# Antibody variants against a Puniceicoccales ribonuclease P protein

A phenylalanine is the lone helical residue in a site otherwise built from strands and proline-rich loops. The site belongs to the target, the ribonuclease P protein component from Puniceicoccales, and the binder is an antibody Fv. All structures and changes in binding described here are computed, not measured.

Target sequence: MTKGGERFRPGQRLRKSAEFNRPRNLGFTADCAGFVCRILPPMDPEAPPVKRLGLIASRRVGNAVIRNRAKRLLREIFRKNQAALPEACDVIIVVRSSYARYDYHNLEARFLKACKRFAEQ

Starting design: VH: EVQLVQSGAEVKKPGSSVKVSCKASGGTFFYFSISWVRQAPGQGLEWMGVIFPYSGHTNYAQKFQGRVTITADESTSTAYMELSSLRSEDTAVYYCARGNAFWRVGALPYWGQGTLVTVSS VL: NFMLTQPHSVSESPGKTVTISCTRSSGSISSNALQWYQQRPGSAPTTVIYEYNKRPSGVPDRFSGSIDSSSNSASLTISGLKTEDEADYYCQSVGDTYTIYVFGGGTKLTVL

Folding the sequences together gives this model.
Amino acid sequence: MTKGGERFRPGQRLRKSAEFNRPRNLGFTADCAGFVCRILPPMDPEAPPVKRLGLIASRRVGNAVIRNRAKRLLREIFRKNQAALPEACDVIIVVRSSYARYDYHNLEARFLKACKRFAEQ
Amino acid sequence: EVQLVQSGAEVKKPGSSVKVSCKASGGTFFYFSISWVRQAPGQGLEWMGVIFPYSGHTNYAQKFQGRVTITADESTSTAYMELSSLRSEDTAVYYCARGNAFWRVGALPYWGQGTLVTVSS
Amino acid sequence: NFMLTQPHSVSESPGKTVTISCTRSSGSISSNALQWYQQRPGSAPTTVIYEYNKRPSGVPDRFSGSIDSSSNSASLTISGLKTEDEADYYCQSVGDTYTIYVFGGGTKLTVL
């Protein structure tokens, strides 16, 4: 039914400020037009491997309805496609106001392209 | 190309300490872990411990807990292994080897040339 | 933790096929990816197989890896054996925390 990596559990959510405030030179950054995708190593190498997501949508993106829609779309894209990510990573997605110009499948394709570029590192 | 270049051979007296260096080049320090593996004459490979330089996190094999200290200097891309309270059975070639923080598969694709440490009275 | 057990030595003639086993003592052989290293005398180990059956660039396809769930083991197979394949071979995996490394005891391959 669900692929092994398609669940999005509460433990997969970045919450703390320190988890978002990682050194700028750490990890991989991809410009995905409607959003920026940053793939980071886990904060605790001893923790069980988990793929985590943090979503940032500032007021520049739009009102609360527009921002919440962006977060729901990108959360779903992450959930369905996390098999393309390494087994232990933190992903930070910064939403741009331009995200609304792209449909789900275009945003999904851009996310997958970023994962592929990272895997080719 | 990734290279790990280690410091030169050392001769030590029992009870003293040794500190071996491992300078990494040809890649980013962000994706690497550094393991230390030793090999006594005629013996097999023995893992000593690992450091994840991006977090400073270390883990040591139980046999060496309390005697080994692994450190890293990100500015010089150099890892260090210090072994204290040396005994004659610590005579070995000491290798550094590079791993990865994103994939917990534990592959060590790149190895230093080895550093012979001889402990004799 | 678990142990990885290898035969102490194996031997075979040039042109033939040899298989070196690596048996996991507890837990499944498939739980944690397994690597094979070749070490010639006086040299650092080099990877010949990673993640059970993948070859790094430059490793000839006569080197192959497999696993067998029934015997809880991994195998390195070298076909078309050459005298230059004479070396020590180690299997290696990681523990449950993925920050603990486990090496097999090593196998000396002699090519007669």

Binder residues are marked HC (heavy chain) or LC (light chain), and unmarked residues belong to the target. Numbering is sequential along each chain and follows no antibody scheme. Each mutant is compared with the parent sequence, the best design up to that point.

In the starting model, HC F102 in CDR-H3 lies against target I39, L40, P41, P86, C89 and the helical F118. CDR-H2 follows the loop from P41 to E46, CDR-H1 meets N25 and L26, and CDR-L3 reaches P45, E46 and P49.

(1) Carrying HC W103K, the modelled complex appears more stable than that of the parent sequence. The CDR-H3 tryptophan rests on P86 and F118, whereas the lysine has no steady partner. Elsewhere, HC Y31 gains packing and a hydrogen bond with F28, HC Y54 switches its hydrogen bond from the P42 backbone to R22, and HC R104 leaves A88. Removing the bulky ring may let the neighbouring loops settle more favourably. The mutation is carried forward.

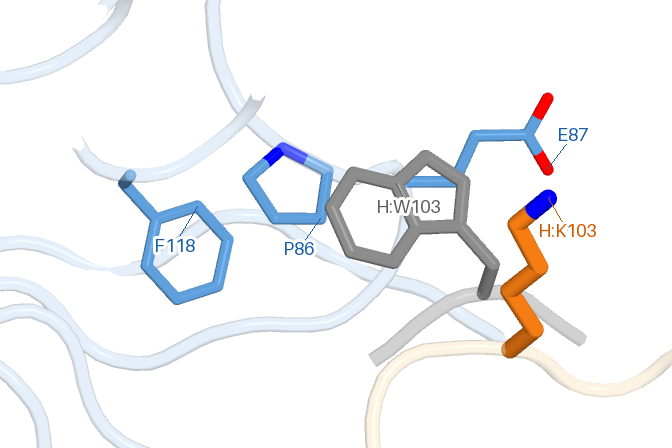
HC W103K is shown with target P86, E87 and F118, with the old side chain in gray, the new one in orange and target residues in blue. Each close-up shows one of several predicted models, with close polar atoms joined by dashes; the text follows the consensus of the predictions, so the two can differ.

(2) HC Y31F+Y54W leaves the predicted hold on the target far looser than in the parent sequence. In the parent, HC Y31 of CDR-H1 contacts G27, F28, F118 and Q121 and hydrogen-bonds to the F28 backbone. HC Y54 of CDR-H2 bonds to R22 and lies against L40 and P41. The mutant cannot be placed reliably. Loss of the hydroxyls or the added bulk of tryptophan could be responsible, and the pair is dropped.

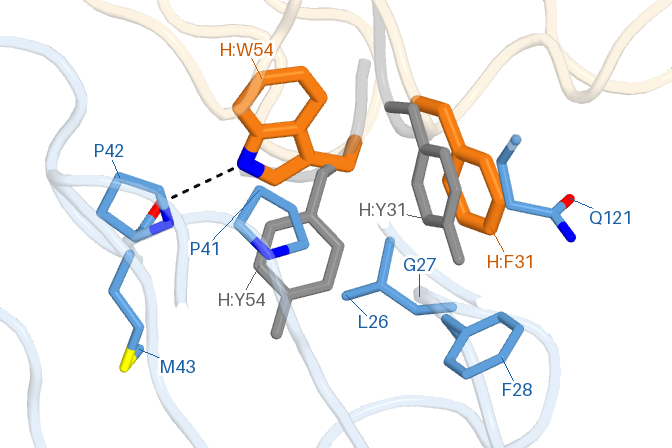
HC Y31F+Y54W is shown with target L26, G27, F28, P41, P42, M43 and Q121.

(3) The predicted affinity of HC A101P + LC T97E falls far below that of the parent sequence, which is retained. HC A101 in CDR-H3 originally touches P41, and LC T97 in CDR-L3 touches E46, but the mutant has no dependable binding geometry. Proline may distort CDR-H3, and glutamate may be repelled by E46. The two effects cannot be separated.

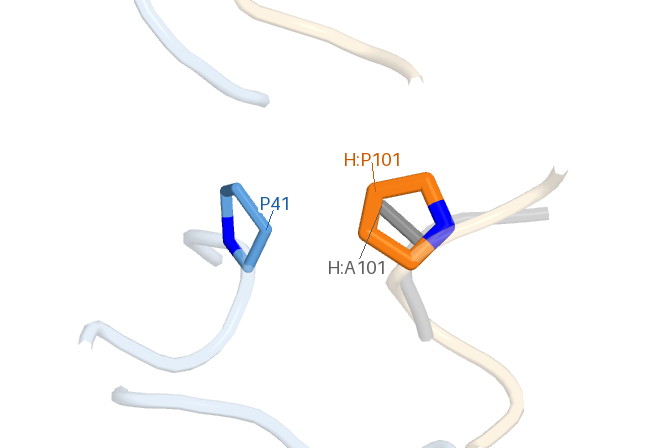
HC A101P is shown beside target P41.

(4) The modelled complex suggests that HC F52H greatly loosens binding relative to the parent sequence. The CDR-H2 phenylalanine lies against P45, and with histidine no convincing arrangement emerges. Aromatic faces pair well with proline rings, and the smaller, more polar imidazole is probably a poorer partner here. HC F52 stays.

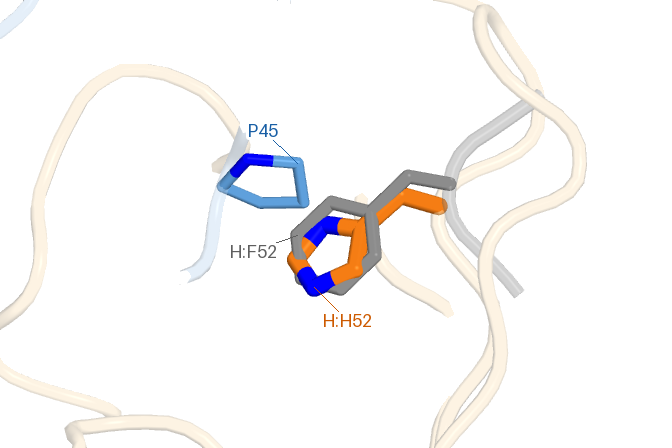
HC F52H is shown beside target P45.

(5) Versus the parent sequence, HC F30R+F102D is predicted to be much the weaker binder. In the parent, HC F30 of CDR-H1 covers L26, while HC F102 sits among L40, P41, P86, C89 and F118 and pairs its backbone with that of A88. The mutant's placement is uncertain. Burying aspartate in this nonpolar pocket is a likely cost, although the arginine may contribute. Neither mutation is kept.

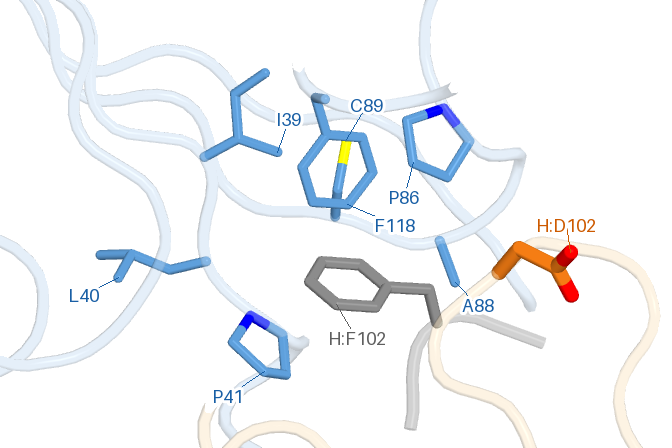
HC F102D, laid onto the earlier design's pose, is shown with target I39, L40, P41, P86, A88, C89 and F118.

(6) Of the parent sequence and HC T28V, neither is clearly the better binder in the prediction. Threonine and valine are similar in shape, and both only graze Q121 from CDR-H1. The hydroxyl seems to matter little at this edge of the interface, and the parent is unchanged.

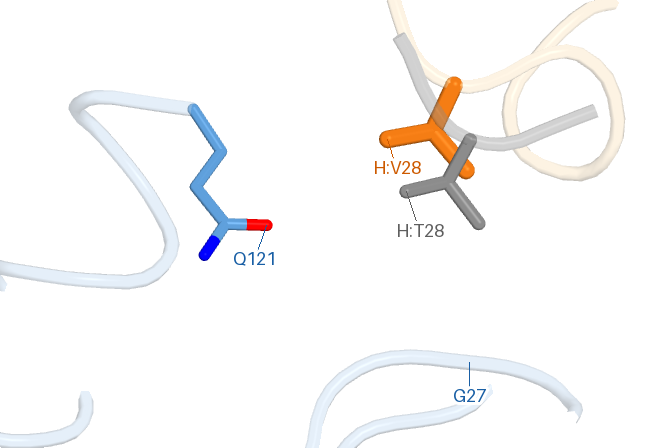
HC T28V is shown with target G27 and Q121.

(7) With HC F52P+Y54I, the computed complex appears far less stable than with the parent sequence. The mutations remove the CDR-H2 rings that meet P45, L40 and P41, along with the hydrogen bond to R22, and no trustworthy pose results. Aliphatic side chains may cover these target prolines poorly, and the new proline may also bend the binder's loop. The pair is discarded.

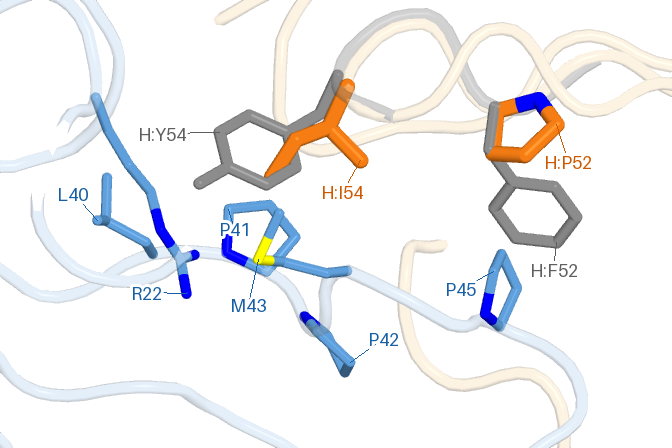
HC F52P+Y54I, laid onto the earlier design's pose, is shown with target R22, L40, P41, P42, M43 and P45.

(8) HC H57Y+V105S makes the predicted hold on the target far tighter than in the parent sequence. In CDR-H2, tyrosine keeps the histidine's packing against P45 and E46 and its hydrogen bond to E46. In CDR-H3, serine brushes E87, where valine has no lasting contact. LC Y98 gains A47, while HC Y31 loses its packing with F28, HC Y54 leaves L40, and HC N59 loses a hydrogen bond to E46. These shifts do not explain so large a gain, though a broader ring over P45 or a polar group near E87 might help. Both mutations are carried forward.

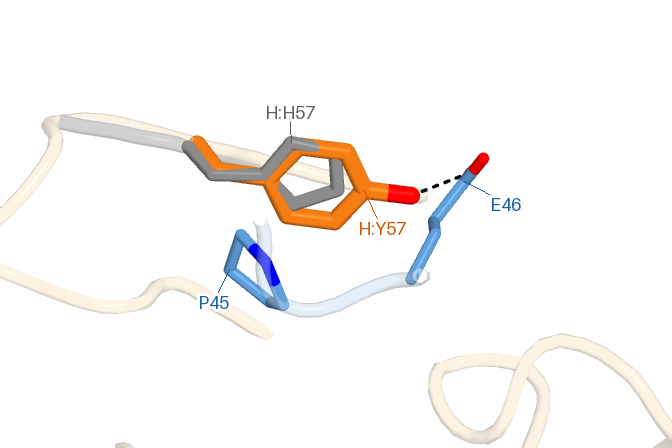
HC H57Y is shown with target P45 and E46.

(9) The computed affinity of HC F30S+A101V rises above that of the parent sequence. Serine only skims L26, which the phenylalanine covers, and valine keeps the alanine's contact with P41. HC Y31 moves its hydrogen bond from the F28 backbone to that of G27, HC Y54 regains the P42 backbone, and HC R104 loses its packing with P45. Valine may fill the space beside P41 better, or serine may free CDR-H1 to shift. Both mutations enter the parent sequence.

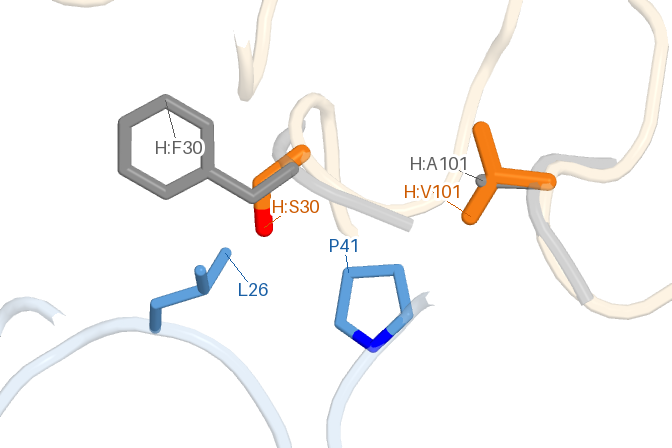
HC F30S+A101V is shown with target L26 and P41.

(10) The model suggests that HC Y57N + LC T99N sharply weakens binding relative to the parent sequence. HC N57 still meets P45 but loses the tyrosine's packing and hydrogen bond with E46. In CDR-L3, LC N99 keeps the threonine's contact with E46 and adds a hydrogen bond. HC Y54, HC S55 and HC R104 close on P45, while HC V101 leaves P41, HC K103 leaves E87 and LC T97 leaves E46. The new bond apparently cannot offset the lost ring and this rearrangement, and the pair is dropped.

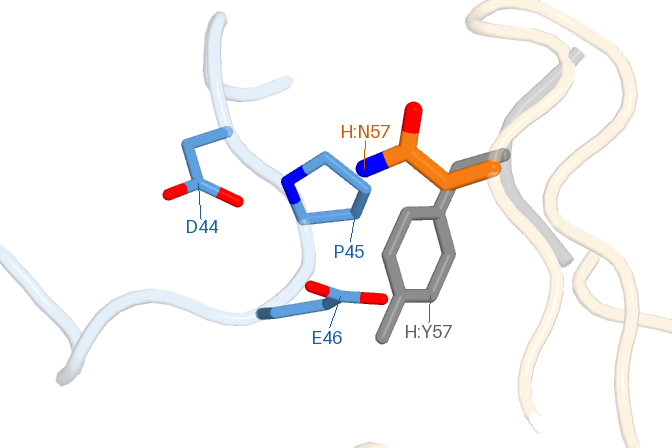
HC Y57N is shown with target D44, P45 and E46.

(11) HC F102Y + LC T97R is expected to bind about as well as the parent sequence. Tyrosine preserves the phenylalanine's pocket contacts and also reaches I39, hydrogen-bonding to its backbone. Arginine touches E46 as threonine does, without forming a salt bridge. HC R104 regains packing with P45, and HC Y31 loses its bond to G27. The pocket seems to accommodate a hydroxyl, but the pair offers no net gain and is not kept.

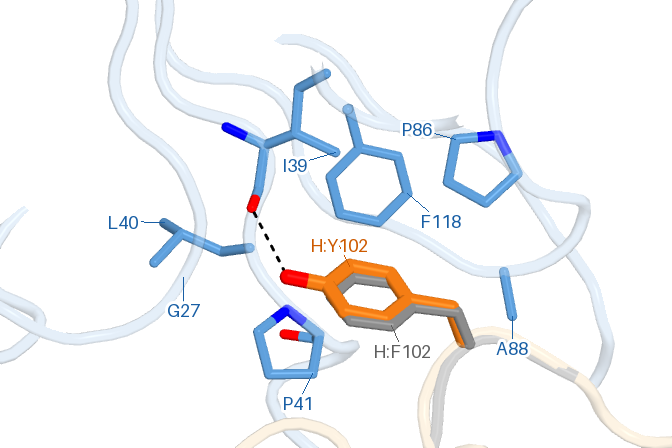
HC F102Y is shown with target G27, I39, L40, P41, P86, A88 and F118.

(12) Between the parent sequence and HC S55L+F102I, the better predicted binder is the parent, by a wide margin. HC S55 in CDR-H2 has only a glancing contact with P45, whereas HC F102 fills the nonpolar pocket. The mutant yields no reliable complex and is set aside. Branched isoleucine may fit poorly where a flat ring sits, and leucine may crowd the loop near P45.

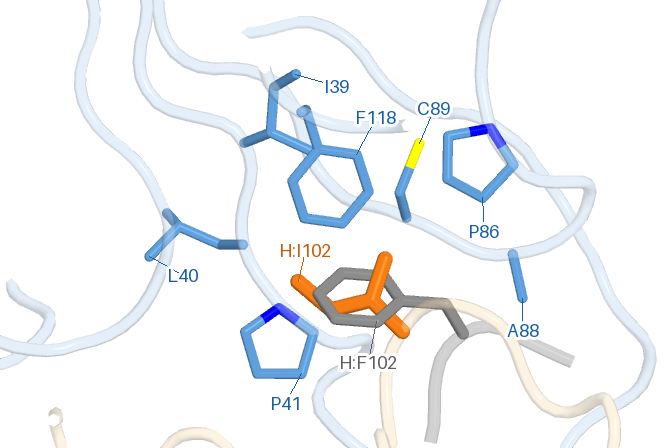
HC F102I is shown with target I39, L40, P41, P86, A88, C89 and F118.

(13) Carrying HC F102L + LC T97N, the modelled complex appears much less stable than that of the parent sequence. Leucine keeps P86, F118 and the backbone bond with A88 but no longer reaches L40, P41 or C89. Asparagine trades packing against E46 for a hydrogen bond. HC Y31 exchanges its bond to Q121 for one to the F28 backbone, and HC K103 and HC R104 both lose E87. An underfilled pocket is a plausible cause, although the leucine is not tested alone. The parent is retained.

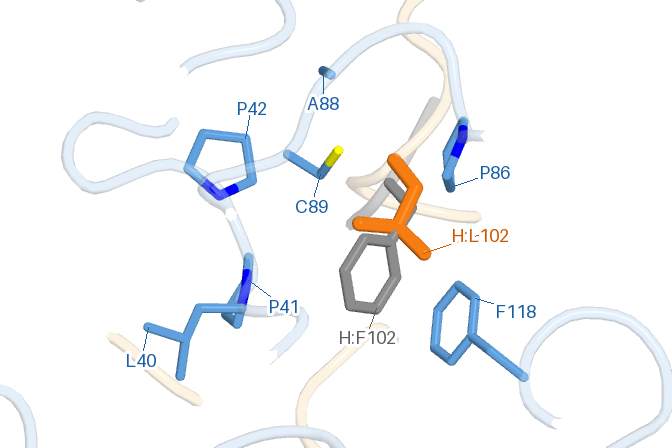
HC F102L is shown with target L40, P41, P42, P86, A88, C89 and F118.

(14) HC S30R+Y57R leaves the predicted hold far looser than in the parent sequence. HC R30 contacts L26 more fully than serine and hydrogen-bonds to N25. HC R57 stays on P45 and replaces the tyrosine's contacts with E46 by salt bridges to D44 and E46. However, HC Y31 loses F118 and Q121, and HC Y54 loses L26. Surface salt bridges often yield little once desolvation is paid for, and here they may fail to offset the lost aromatic packing. Neither mutation is kept.

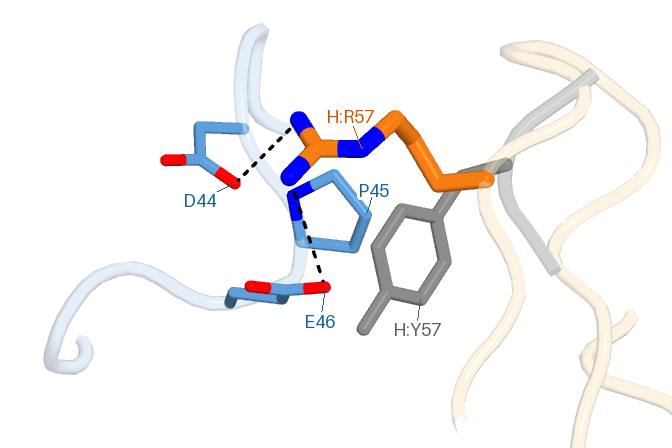
HC Y57R is shown with target D44, P45 and E46.

The best design overall is mutant 9, which differs from the start by HC F30S+H57Y+A101V+W103K+V105S. It is predicted to bind far better than the starting design, and its interface is modelled with confidence.

Final design: VH: EVQLVQSGAEVKKPGSSVKVSCKASGGTFSYFSISWVRQAPGQGLEWMGVIFPYSGYTNYAQKFQGRVTITADESTSTAYMELSSLRSEDTAVYYCARGNVFKRSGALPYWGQGTLVTVSS VL: NFMLTQPHSVSESPGKTVTISCTRSSGSISSNALQWYQQRPGSAPTTVIYEYNKRPSGVPDRFSGSIDSSSNSASLTISGLKTEDEADYYCQSVGDTYTIYVFGGGTKLTVL

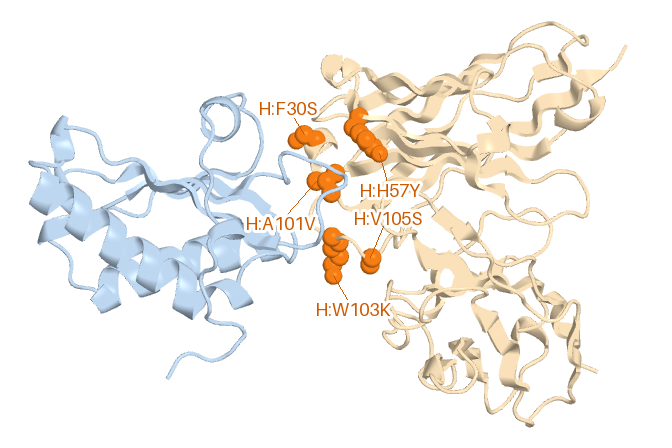
The whole final complex is shown with the target in pale blue, the binder in pale orange and the side chains that differ from the start as orange spheres.

The predictions favour aromatic rings against this target's prolines and nonpolar pocket. The pocket formed by L40, P41, P86, C89 and F118 suits phenylalanine at HC 102 and appears to accept tyrosine. HC F52 and HC Y57 cover P45, with HC Y57 also bonding to E46. HC Y54 covers L26 and P41 and bonds to the P42 backbone, while HC Y31 engages G27, F118 and Q121. HC R104 binds the backbone of D44, P45 and A47, and LC Y98 lies along A47 to P49.

Around this core, the predictions prefer lysine to tryptophan at HC 103. They also favour serine at HC 30 and HC 105 and valine at HC 101, each seen only within a pair. They argue against histidine at HC 52 and, from paired mutations, against nonaromatic residues at HC 57 or HC 102, replacing HC Y31 or HC Y54, and proline at HC 52 or HC 101. New hydrogen bonds or salt bridges to D44 and E46 are not predicted to compensate for a lost ring.